Substitutions in an antibody Fv against a bacterial histidine kinase

This site mixes acidic and basic side chains with exposed loop backbone and small hydrophobic patches, so a binder has to match charges and hydrogen bonds across a chemically uneven surface. The target is a bacterial histidine kinase, possibly just one domain of it. All structures and outcomes here were computed, not measured by experiment.

Target: MTLVRDVMTPGPRCVDEHKTLVEAAQLLESLDVGALPIRGDDNRLIGMLTDRDIVVKCLARGGDPATTRAGELAEGVPVTVGADDDVFAVLETMKRHKVRRVPIVEGHDLVGIVSQADIAVALAPQLAGETVAEISE

Starting Fv: VH: EVQLQQSGPELVKPGASVKMSCKASGYIFLKYDMNWVKQSHGKSLEWIGRIKPLDDKIFYNQKFKGKATLTVDKSSRTAHMELRSLTSADSALYFCVRANPESPSGMPYWGQGTTVTVSS VL: DILLTQSPAILSVSPGERVSFSCRASQSVSDDLHWYQQRTNGSPRLVIKYATTLESGIPSRFSGSGSGTDFTLSINSVESEDIADYYCQQDFIRPQTFGGGTKLEIK

Structure prediction before any mutation:
Amino acid sequence: MTLVRDVMTPGPRCVDEHKTLVEAAQLLESLDVGALPIRGDDNRLIGMLTDRDIVVKCLARGGDPATTRAGELAEGVPVTVGADDDVFAVLETMKRHKVRRVPIVEGHDLVGIVSQADIAVALAPQLAGETVAEISE
Amino acid sequence: EVQLQQSGPELVKPGASVKMSCKASGYIFLKYDMNWVKQSHGKSLEWIGRIKPLDDKIFYNQKFKGKATLTVDKSSRTAHMELRSLTSADSALYFCVRANPESPSGMPYWGQGTTVTVSS
Amino acid sequence: DILLTQSPAILSVSPGERVSFSCRASQSVSDDLHWYQQRTNGSPRLVIKYATTLESGIPSRFSGSGSGTDFTLSINSVESEDIADYYCQQDFIRPQTFGGGTKLEIK
């Protein structure tokens, strides 16, 4: 059995809830990722911000990304997996929610993130091949 | 312990090409991007580009497009950089540098550098 | 490209003195500014990340401050082992860029 903490990237790059959407967009581009965890106080996870969220929830509605803060786009309950869960819980979560990156928590604390790269490295090729292809559609 | 072992010094003629290596150990090679940095005689540092070992995606500094080619060999956990059409301006110290796209924190792990000398 | 201007080019101080290194960006880099130490014949070593966060294993006499365009690296009591070149680097906007460096000398 492989625990999520054994495959996750600890200390993930986040966007603080007070950062503007321009700053968030630059980080998404710099890291070449489609989503970032939104961090509140005391390392608390308050949501995920996607590049699509910036387009749909700000630009499409006439918002100004230079003044809109990342926390304003936070969704309700973020999609997460626990650090002591079986790694297959991450696979199920990625498939069910069509996400490439899953934030990892202990209680309310963001402690890691699991990416497609982490899955590709951790799992046997037959399992990783199926999951990566479905997520990447 | 993370280690990046670079190939030895190169003395080359103008117009030639050189290919240098950076062998990684102490971490999971596929999980981290490999950057390359040039340090010129005046000690200035320039980012050349980075390559993602998982899918071979490359991001070049525009100044080095056409000059540098980045590749990886996953089986030997080795990154390579080839410099072509060498001139005296390419004489420098070249570093490979490990980065983590999921948790970038500057560039914490540097190789020892490969010196390239282009003789006139 | 973001230009990072470091000043002065050379700092000469006595052991135990406080020293500060300046880095100015041509436009805002938010807090994505990092500081490196490079000793003679060595590779650069990350000292400060995200403008203010001390890298693990770096002595507490090092500190960083600033955001946006103006950044400072400080050593509150210089030791002989701190003789090195110091560089700032931004990774807010690609391509990543470095400052020209400041050489620290001990009198």
């Amino acid at each position: 059995m492989t625990l999520v903490r054994d495959v996750m990237t600890p200390g993930p790059r986040c966007v603080d809830e007070h950062k503007t959407l321009v700053e968030a967009a630059q980080l998404l581009e710099s890291l070449d990722v489609g989503a970032l965890p939104i961090r509140g106080d005391d390392n608390r996870l308050i949501g995920m911000l996607t590049d699509r969220d910036i387009v749909v929830k700000c630009l499409a509605r006439g918002g100004d990304p230079a003044t809109t803060r990342a926390g304003e786009l936070a969704e309700g309950v973020p999609v997460t997996v626990g650090a002591d869960d079986d790694v297959f819980a991450v696979l199920e979560t990625m498939k069910r929610h069509k996400v490439r990156r899953v934030p990892i928590v202990e209680g309310h604390d963001l402690v890691g993130i699991v990416s497609q790269a982490d899955i590709a490295v951790a799992l046997a090729p037959q399992l990783a091949g199926e999951t990566v292809a479905e997520i990447s559609e | 312990e993370v280690q990046l072992q670079q190939s030895g010094p190169e003395l080359v003629k103008p117009g030639a090409s050189v290919k240098m290596s950076c062998k990684a150990s102490g971490y999971i090679f596929l999980k981290y991007d490999m950057n390359w940095v040039k340090q010129s005689h005046g000690k200035s540092l320039e980012w050349i580009g980075r390559i993602k070992p998982l899918d071979d995606k490359i991001f070049y500094n525009q100044k080095f497009k056409g000059k540098a080619t980045l590749t990886v060999d996953k089986s030997s956990r080795t990154a390579h950089m080839e410099l072509r059409s060498l001139t005296s301006a390419d004489s420098a110290l070249y570093f490979c540098v490990r980065a983590n796209p999921e948790s970038p924190s500057g560039m914490p792990y540097w190789g020892q550098g490969t010196t390239v000398t282009v003789s006139s | 490209d973001i230009l990072l201007t470091q000043s002065p080019a050379i700092l000469s101080v006595s052991p135990g003195e406080r020293v500060s290194f300046s880095c100015r960006a041509s436009q805002s880099v938010s807090d994505d500014l990092h500081w490196y130490q490079q000793r003679t014949n060595g590779s650069p070593r990350l000292v400060i990340k995200y403008a203010t966060t001390l890298e693990s294993g770096i002595p507490s006499r090092f500190s960083g401050s600033g955001s946006g365009t103006d950044f400072t690296l400080s050593i509150n009591s210089v030791e002989s082992e701190d003789i090195a070149d110091y560089y700032c680097q931004q990774d807010f906007i690609r391509p990543q860029t470095f400052g020209g460096g400041t050489k620290l000398e001990i009198k």

Numbering is sequential along each chain. Binder residues are marked VH or VL, and unmarked residues belong to the target.

Round 1. VH Asn100→His/VH Pro104→Ile replaced an asparagine that grazed Thr9 and a proline that lay against Arg13 and Leu31. The pair was predicted to bind better than the starting design and was kept. VH His100 packed on Thr9, and VH Ile104 met Gly11 through packing and a backbone hydrogen bond, although some contacts with Asp118 and Val121 were lost. Removing proline frees a backbone NH, which may have helped, but neither substitution was tested alone.

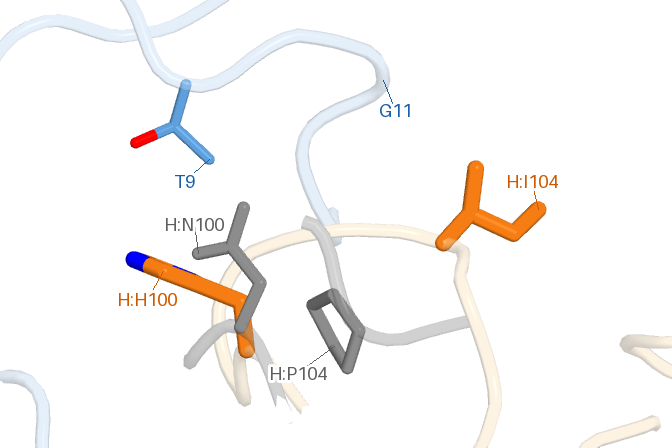
VH Asn100→His/VH Pro104→Ile near Thr9 and Gly11, with the old binder laid onto the new pose, old side chains gray, new ones orange and target residues blue. Each close-up shows one of several predicted models, with close polar atoms joined by dashes; only those that persist from model to model count as bonds in the text.

Round 2. VH Arg50→Tyr/VL Arg94→Ser removed two arginines, the first hydrogen-bonded to the Ser30 backbone, the second to the backbone of Glu29, with which it also formed a salt bridge. Relative to the best design so far, this made a far poorer predicted binder. No reliable pose emerged, so any explanation is tentative: losing both neighbouring anchors, or accommodating the tyrosine ring, may have been too costly.

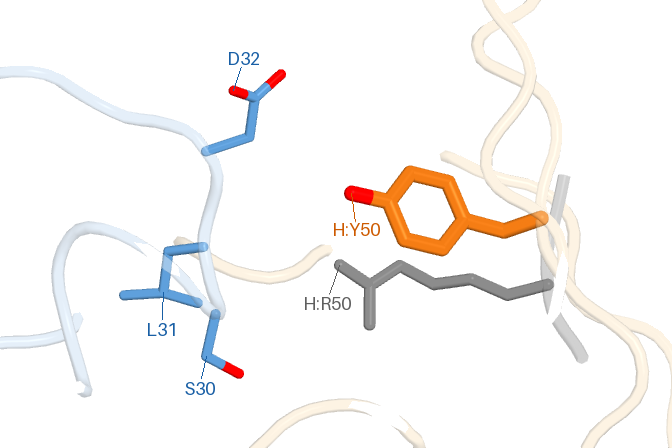
VH Arg50→Tyr beside Ser30, Leu31 and Asp32.

Round 3. VH Ile28→Trp/VH Arg50→Leu changed a residue that brushed Val121 and the arginine bonded to Ser30. Versus the best design so far, the variant was expected to bind about equally well, and it was not kept. VH Trp28 spread over Val121, Ala122 and Ile135, while VH Leu50 made no lasting contact. Added packing may have offset the lost hydrogen bond, or both may have mattered little.

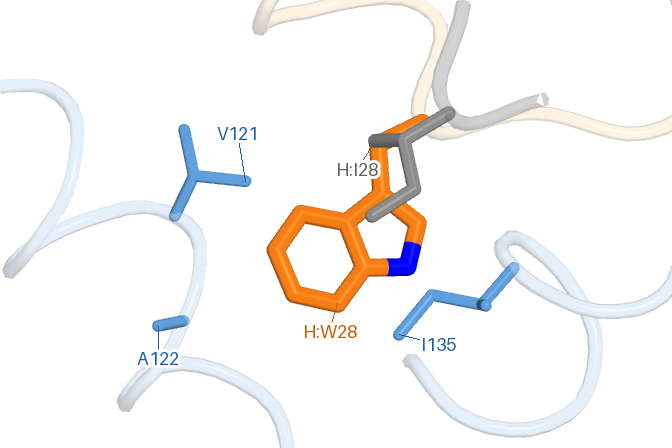
VH Ile28→Trp with Val121, Ala122 and Ile135.

Round 4. VL Asp31→Thr altered a CDR-L1 residue at the fringe of Arg13. Predicted binding held steady, and the aspartate stayed. The threonine made no consistent contact, suggesting a peripheral position, and new backbone hydrogen bonds from VL Asp91 to Arg13 and VL Phe92 to Ser30 brought no net gain.

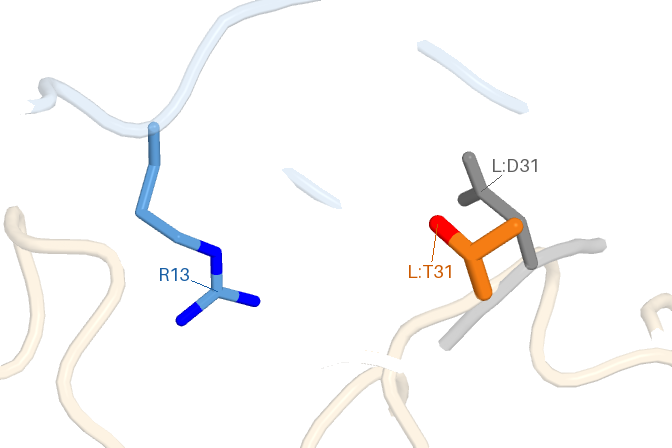
VL Asp31→Thr near Arg13.

Round 5. VH Ile28→Phe/VL Asp32→Glu changed the light contact with Val121 and lengthened an acid paired with Arg13. The prediction placed this variant below the best design so far. VH Phe28 packed on Ile135, and VL Glu32 kept the salt bridge while reaching Leu27. These contacts do not explain the decline, though the longer acid may have crowded the site.

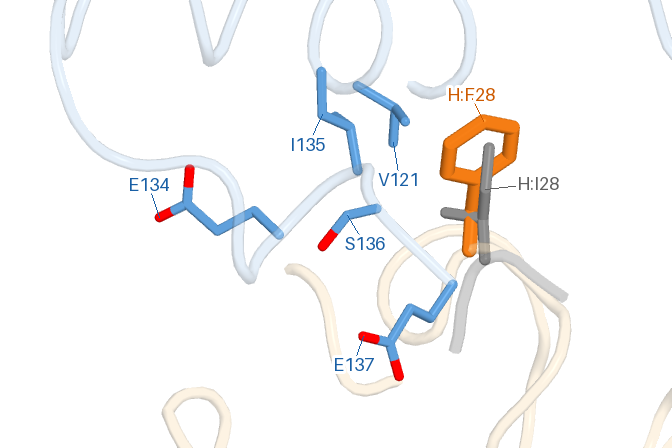
VH Ile28→Phe near Val121 and the stretch from Glu134 to Glu137.

Round 6. VH Ser105→Asp replaced a CDR-H3 residue with no stable target contact. This made a far better predicted binder and was carried forward. The aspartate made no stable contact either, but the VH Pro101 backbone gained a hydrogen bond to Arg13. The two VL backbone bonds of round 4 also appeared, though they had not sufficed there. The effect was probably indirect, through loop shape or long-range attraction to Arg13.

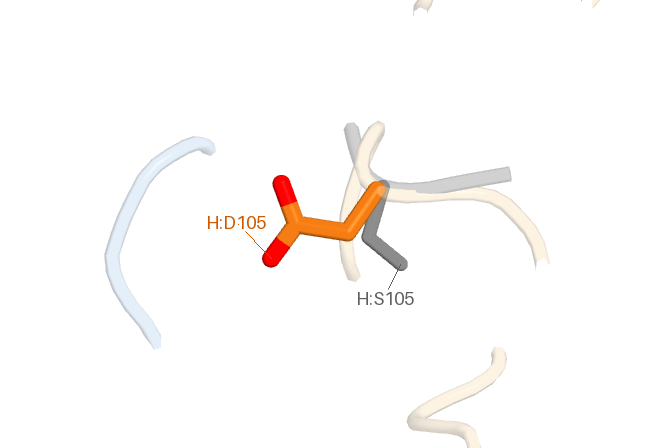
VH Ser105→Asp, with no target residue close enough to be drawn.

Round 7. VL Arg94→Ile removed a salt bridge with Glu29 and hydrogen bonds to the backbone of Glu29 and Ser30. The variant was modelled to bind about as well as the best design so far, which retained its arginine. The isoleucine packed on Ser30, perhaps compensating. This salt bridge therefore seemed dispensable, and its loss alone was unlikely to explain round 2.

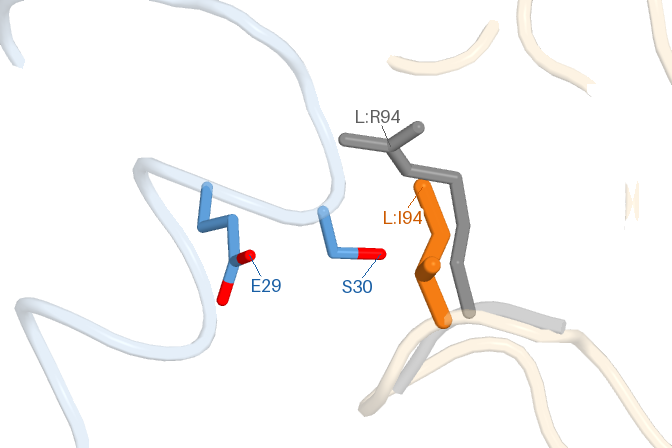
VL Arg94→Ile beside Glu29 and Ser30.

Round 8. VL Asp32→Gly/VL Ile93→Arg replaced an acid paired with Arg13 and an isoleucine that skimmed Gln26 and Ser30. Predicted binding improved, and both were kept. VL Gly32 hardly reached Arg13, while VL Arg93 packed on Gln26 and formed a salt bridge with Glu29. A long, basic side chain plausibly suits this acidic helix, though the room left by glycine may also have contributed.

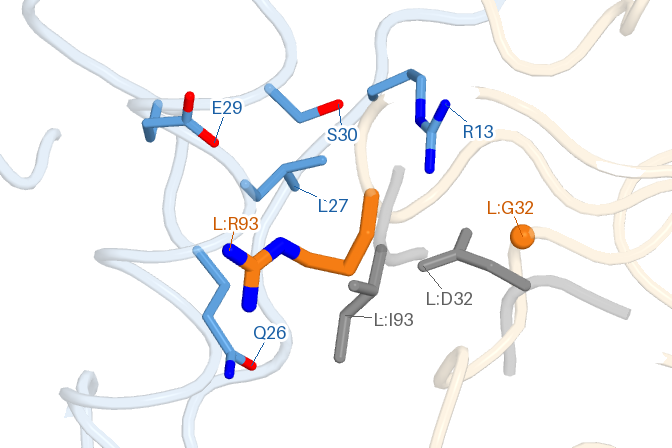
VL Asp32→Gly/VL Ile93→Arg with Arg13, Gln26, Leu27, Glu29 and Ser30.

Round 9. VH His100→Lys/VL Arg93→Ser changed the histidine that by now both packed on and hydrogen-bonded to Thr9, and the arginine on Gln26 and Glu29. The prediction put the pair far below the best design so far. VH Lys100 still packed on Thr9 but lost the hydrogen bond, and it paired with Asp118 while VH Lys31 lost its hold on Asp118 and Val7. VL Ser93 only grazed Ser30. The new salt bridge apparently displaced an existing one, leaving the other losses unpaid.

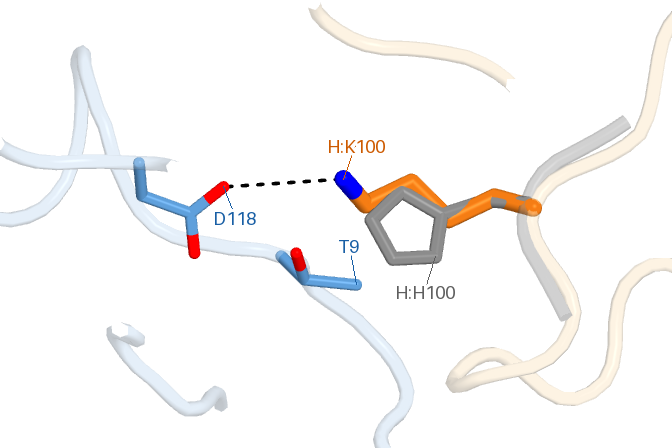
VH His100→Lys with Thr9 and Asp118.

Round 10. VH His100→Asn/VH Ile104→Asp replaced the residue bonded to Thr9 and the one packed on Gly11 and Arg13. The result was a far poorer predicted binder. VH Asn100 scarcely reached Thr9, VH Asp104 kept only the backbone bond to Gly11, and VL Arg93 lost its salt bridge. The acid found no pairing with Arg13, so this loop probably favors packing over charge here.

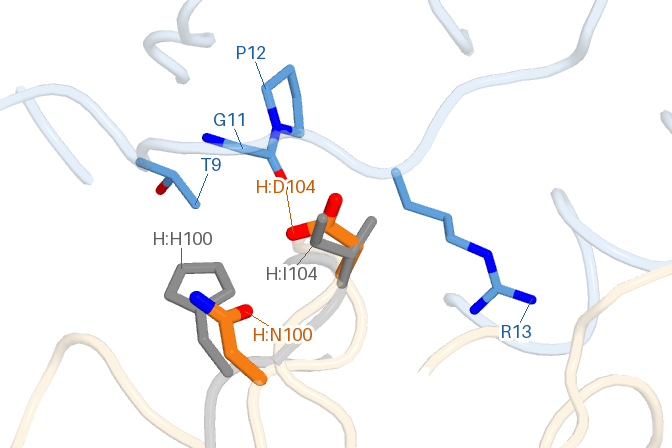
VH His100→Asn/VH Ile104→Asp along Thr9, Gly11, Pro12 and Arg13.

Round 11. VH Leu54→Phe/VH Phe59→Leu changed CDR-H2 residues resting on Ala117 and Val121, and on Asp32, respectively. The variant was expected to bind far worse than the best design so far. VH Phe54 traded Val121 for Ala120, VH Leu59 stayed on Asp32, and the salt bridge to Asp32 passed from VH Lys57 to VH Arg50. Altered side-chain shapes may have unseated the loop, but the contacts hardly account for so large a drop.

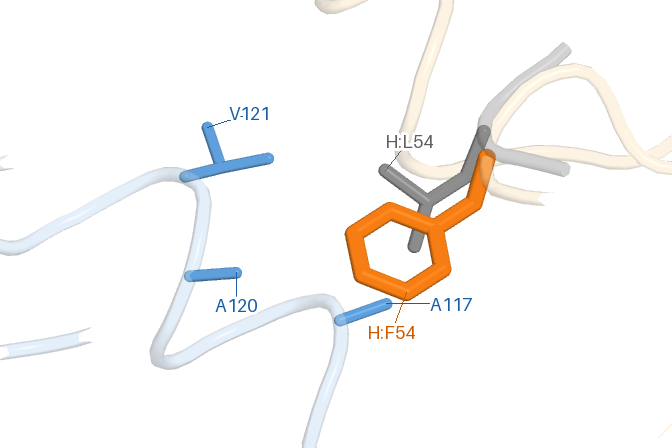
VH Leu54→Phe with Ala117, Ala120 and Val121.

Round 12. VH Lys57→His replaced the lysine paired with Asp32. Predicted binding was essentially unchanged, and the lysine stayed. The histidine made only glancing contact with Asp32, so that salt bridge probably contributed little, as is common for exposed ion pairs.

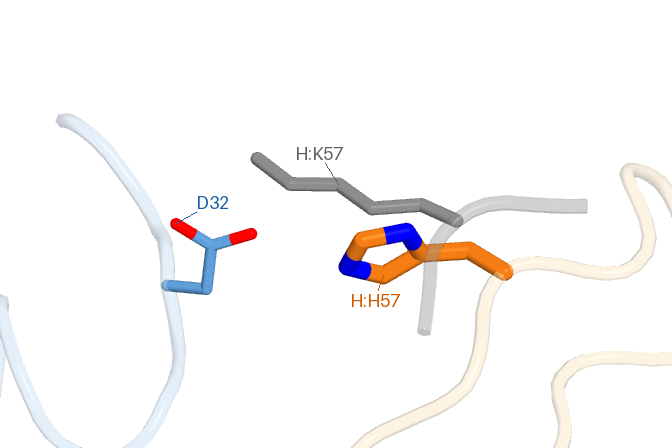
VH Lys57→His beside Asp32.

Round 13. VH His100→Tyr/VH Glu102→Met changed the partner of Thr9 and a glutamate that paired with Arg101, packed on Val33 and bonded to the Arg13 backbone. The prediction fell far below the best design so far. VH Tyr100 packed on Thr9 without a hydrogen bond. VH Met102 kept the backbone bond and lay against Val33 and Arg101, but could not pair with the charge. VL Arg93 also lost Glu29. Packing apparently could not replace these polar contacts.

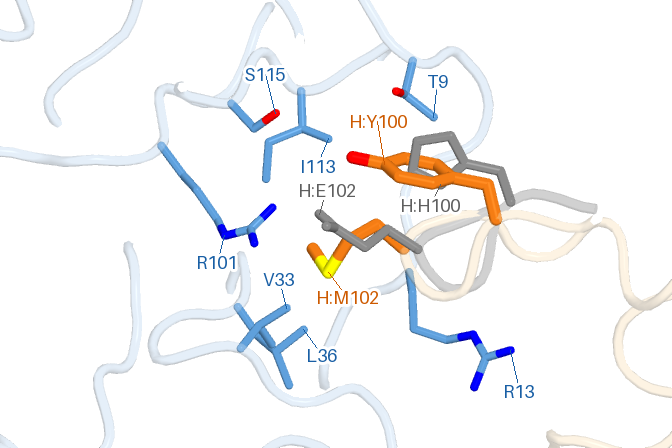
VH His100→Tyr/VH Glu102→Met near Thr9, Arg13, Val33 and Arg101.

Round 14. VH Glu102→Tyr/VL Arg93→Thr replaced the residues salt-bridged to Arg101 and Glu29. This made a far poorer predicted binder than the best design so far. VH Tyr102 packed on Val33, Arg101 and Ile113 and hydrogen-bonded to Arg101 and the Ala35 backbone, while VL Thr93 only brushed Gln26 and Ser30. The added contacts seemingly did not repay the two lost charge pairs, whose separate costs remain unknown.

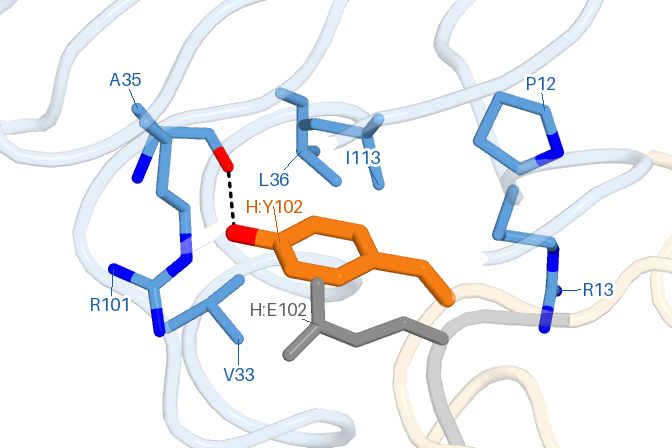
VH Glu102→Tyr among Arg13, Val33, Ala35, Arg101 and Ile113.

The best design overall came from round 8 and was predicted, with a confident pose, to bind far better than the start. It carried VH Asn100→His/VH Pro104→Ile/VH Ser105→Asp/VL Asp32→Gly/VL Ile93→Arg.

Final Fv: VH: EVQLQQSGPELVKPGASVKMSCKASGYIFLKYDMNWVKQSHGKSLEWIGRIKPLDDKIFYNQKFKGKATLTVDKSSRTAHMELRSLTSADSALYFCVRAHPESIDGMPYWGQGTTVTVSS VL: DILLTQSPAILSVSPGERVSFSCRASQSVSDGLHWYQQRTNGSPRLVIKYATTLESGIPSRFSGSGSGTDFTLSINSVESEDIADYYCQQDFRRPQTFGGGTKLEIK

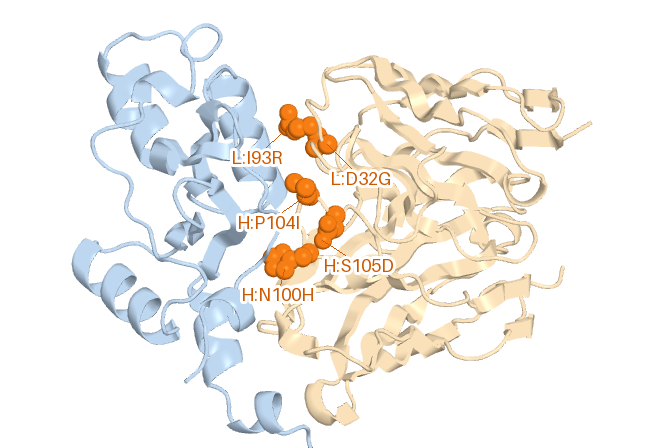
The final complex, with the target pale blue, the binder pale orange and side chains that differ from the start as orange spheres.

The predictions favor a CDR-H3 fitted to the Thr9–Arg13 loop: histidine at VH 100 to pack and hydrogen-bond, an acid at VH 102 facing Arg101, and a hydrophobic residue at VH 104. Aspartate at VH 105 gave the only gain traceable to a single substitution, despite making no steady contact. On the helix bearing Gln26 and Glu29, they favor arginine at VL 93, accompanied by glycine at VL 32. The modelled interface also rests on VH Lys31 at Asp118, VH Leu54 on Ala117 and Val121, VH Phe59 on Asp32, and VL Phe92 along the helix. VH 57, VL 31 and VL 94 each tolerated a replacement.

The predictions argue against trading the charges at VH 102 and VL 93 for neutral side chains, replacing VH His100, exchanging the leucine and phenylalanine in CDR-H2, or combining tyrosine at VH 50 with serine at VL 94. All of that evidence came from paired substitutions, so it is firmer for the combinations than for any one position.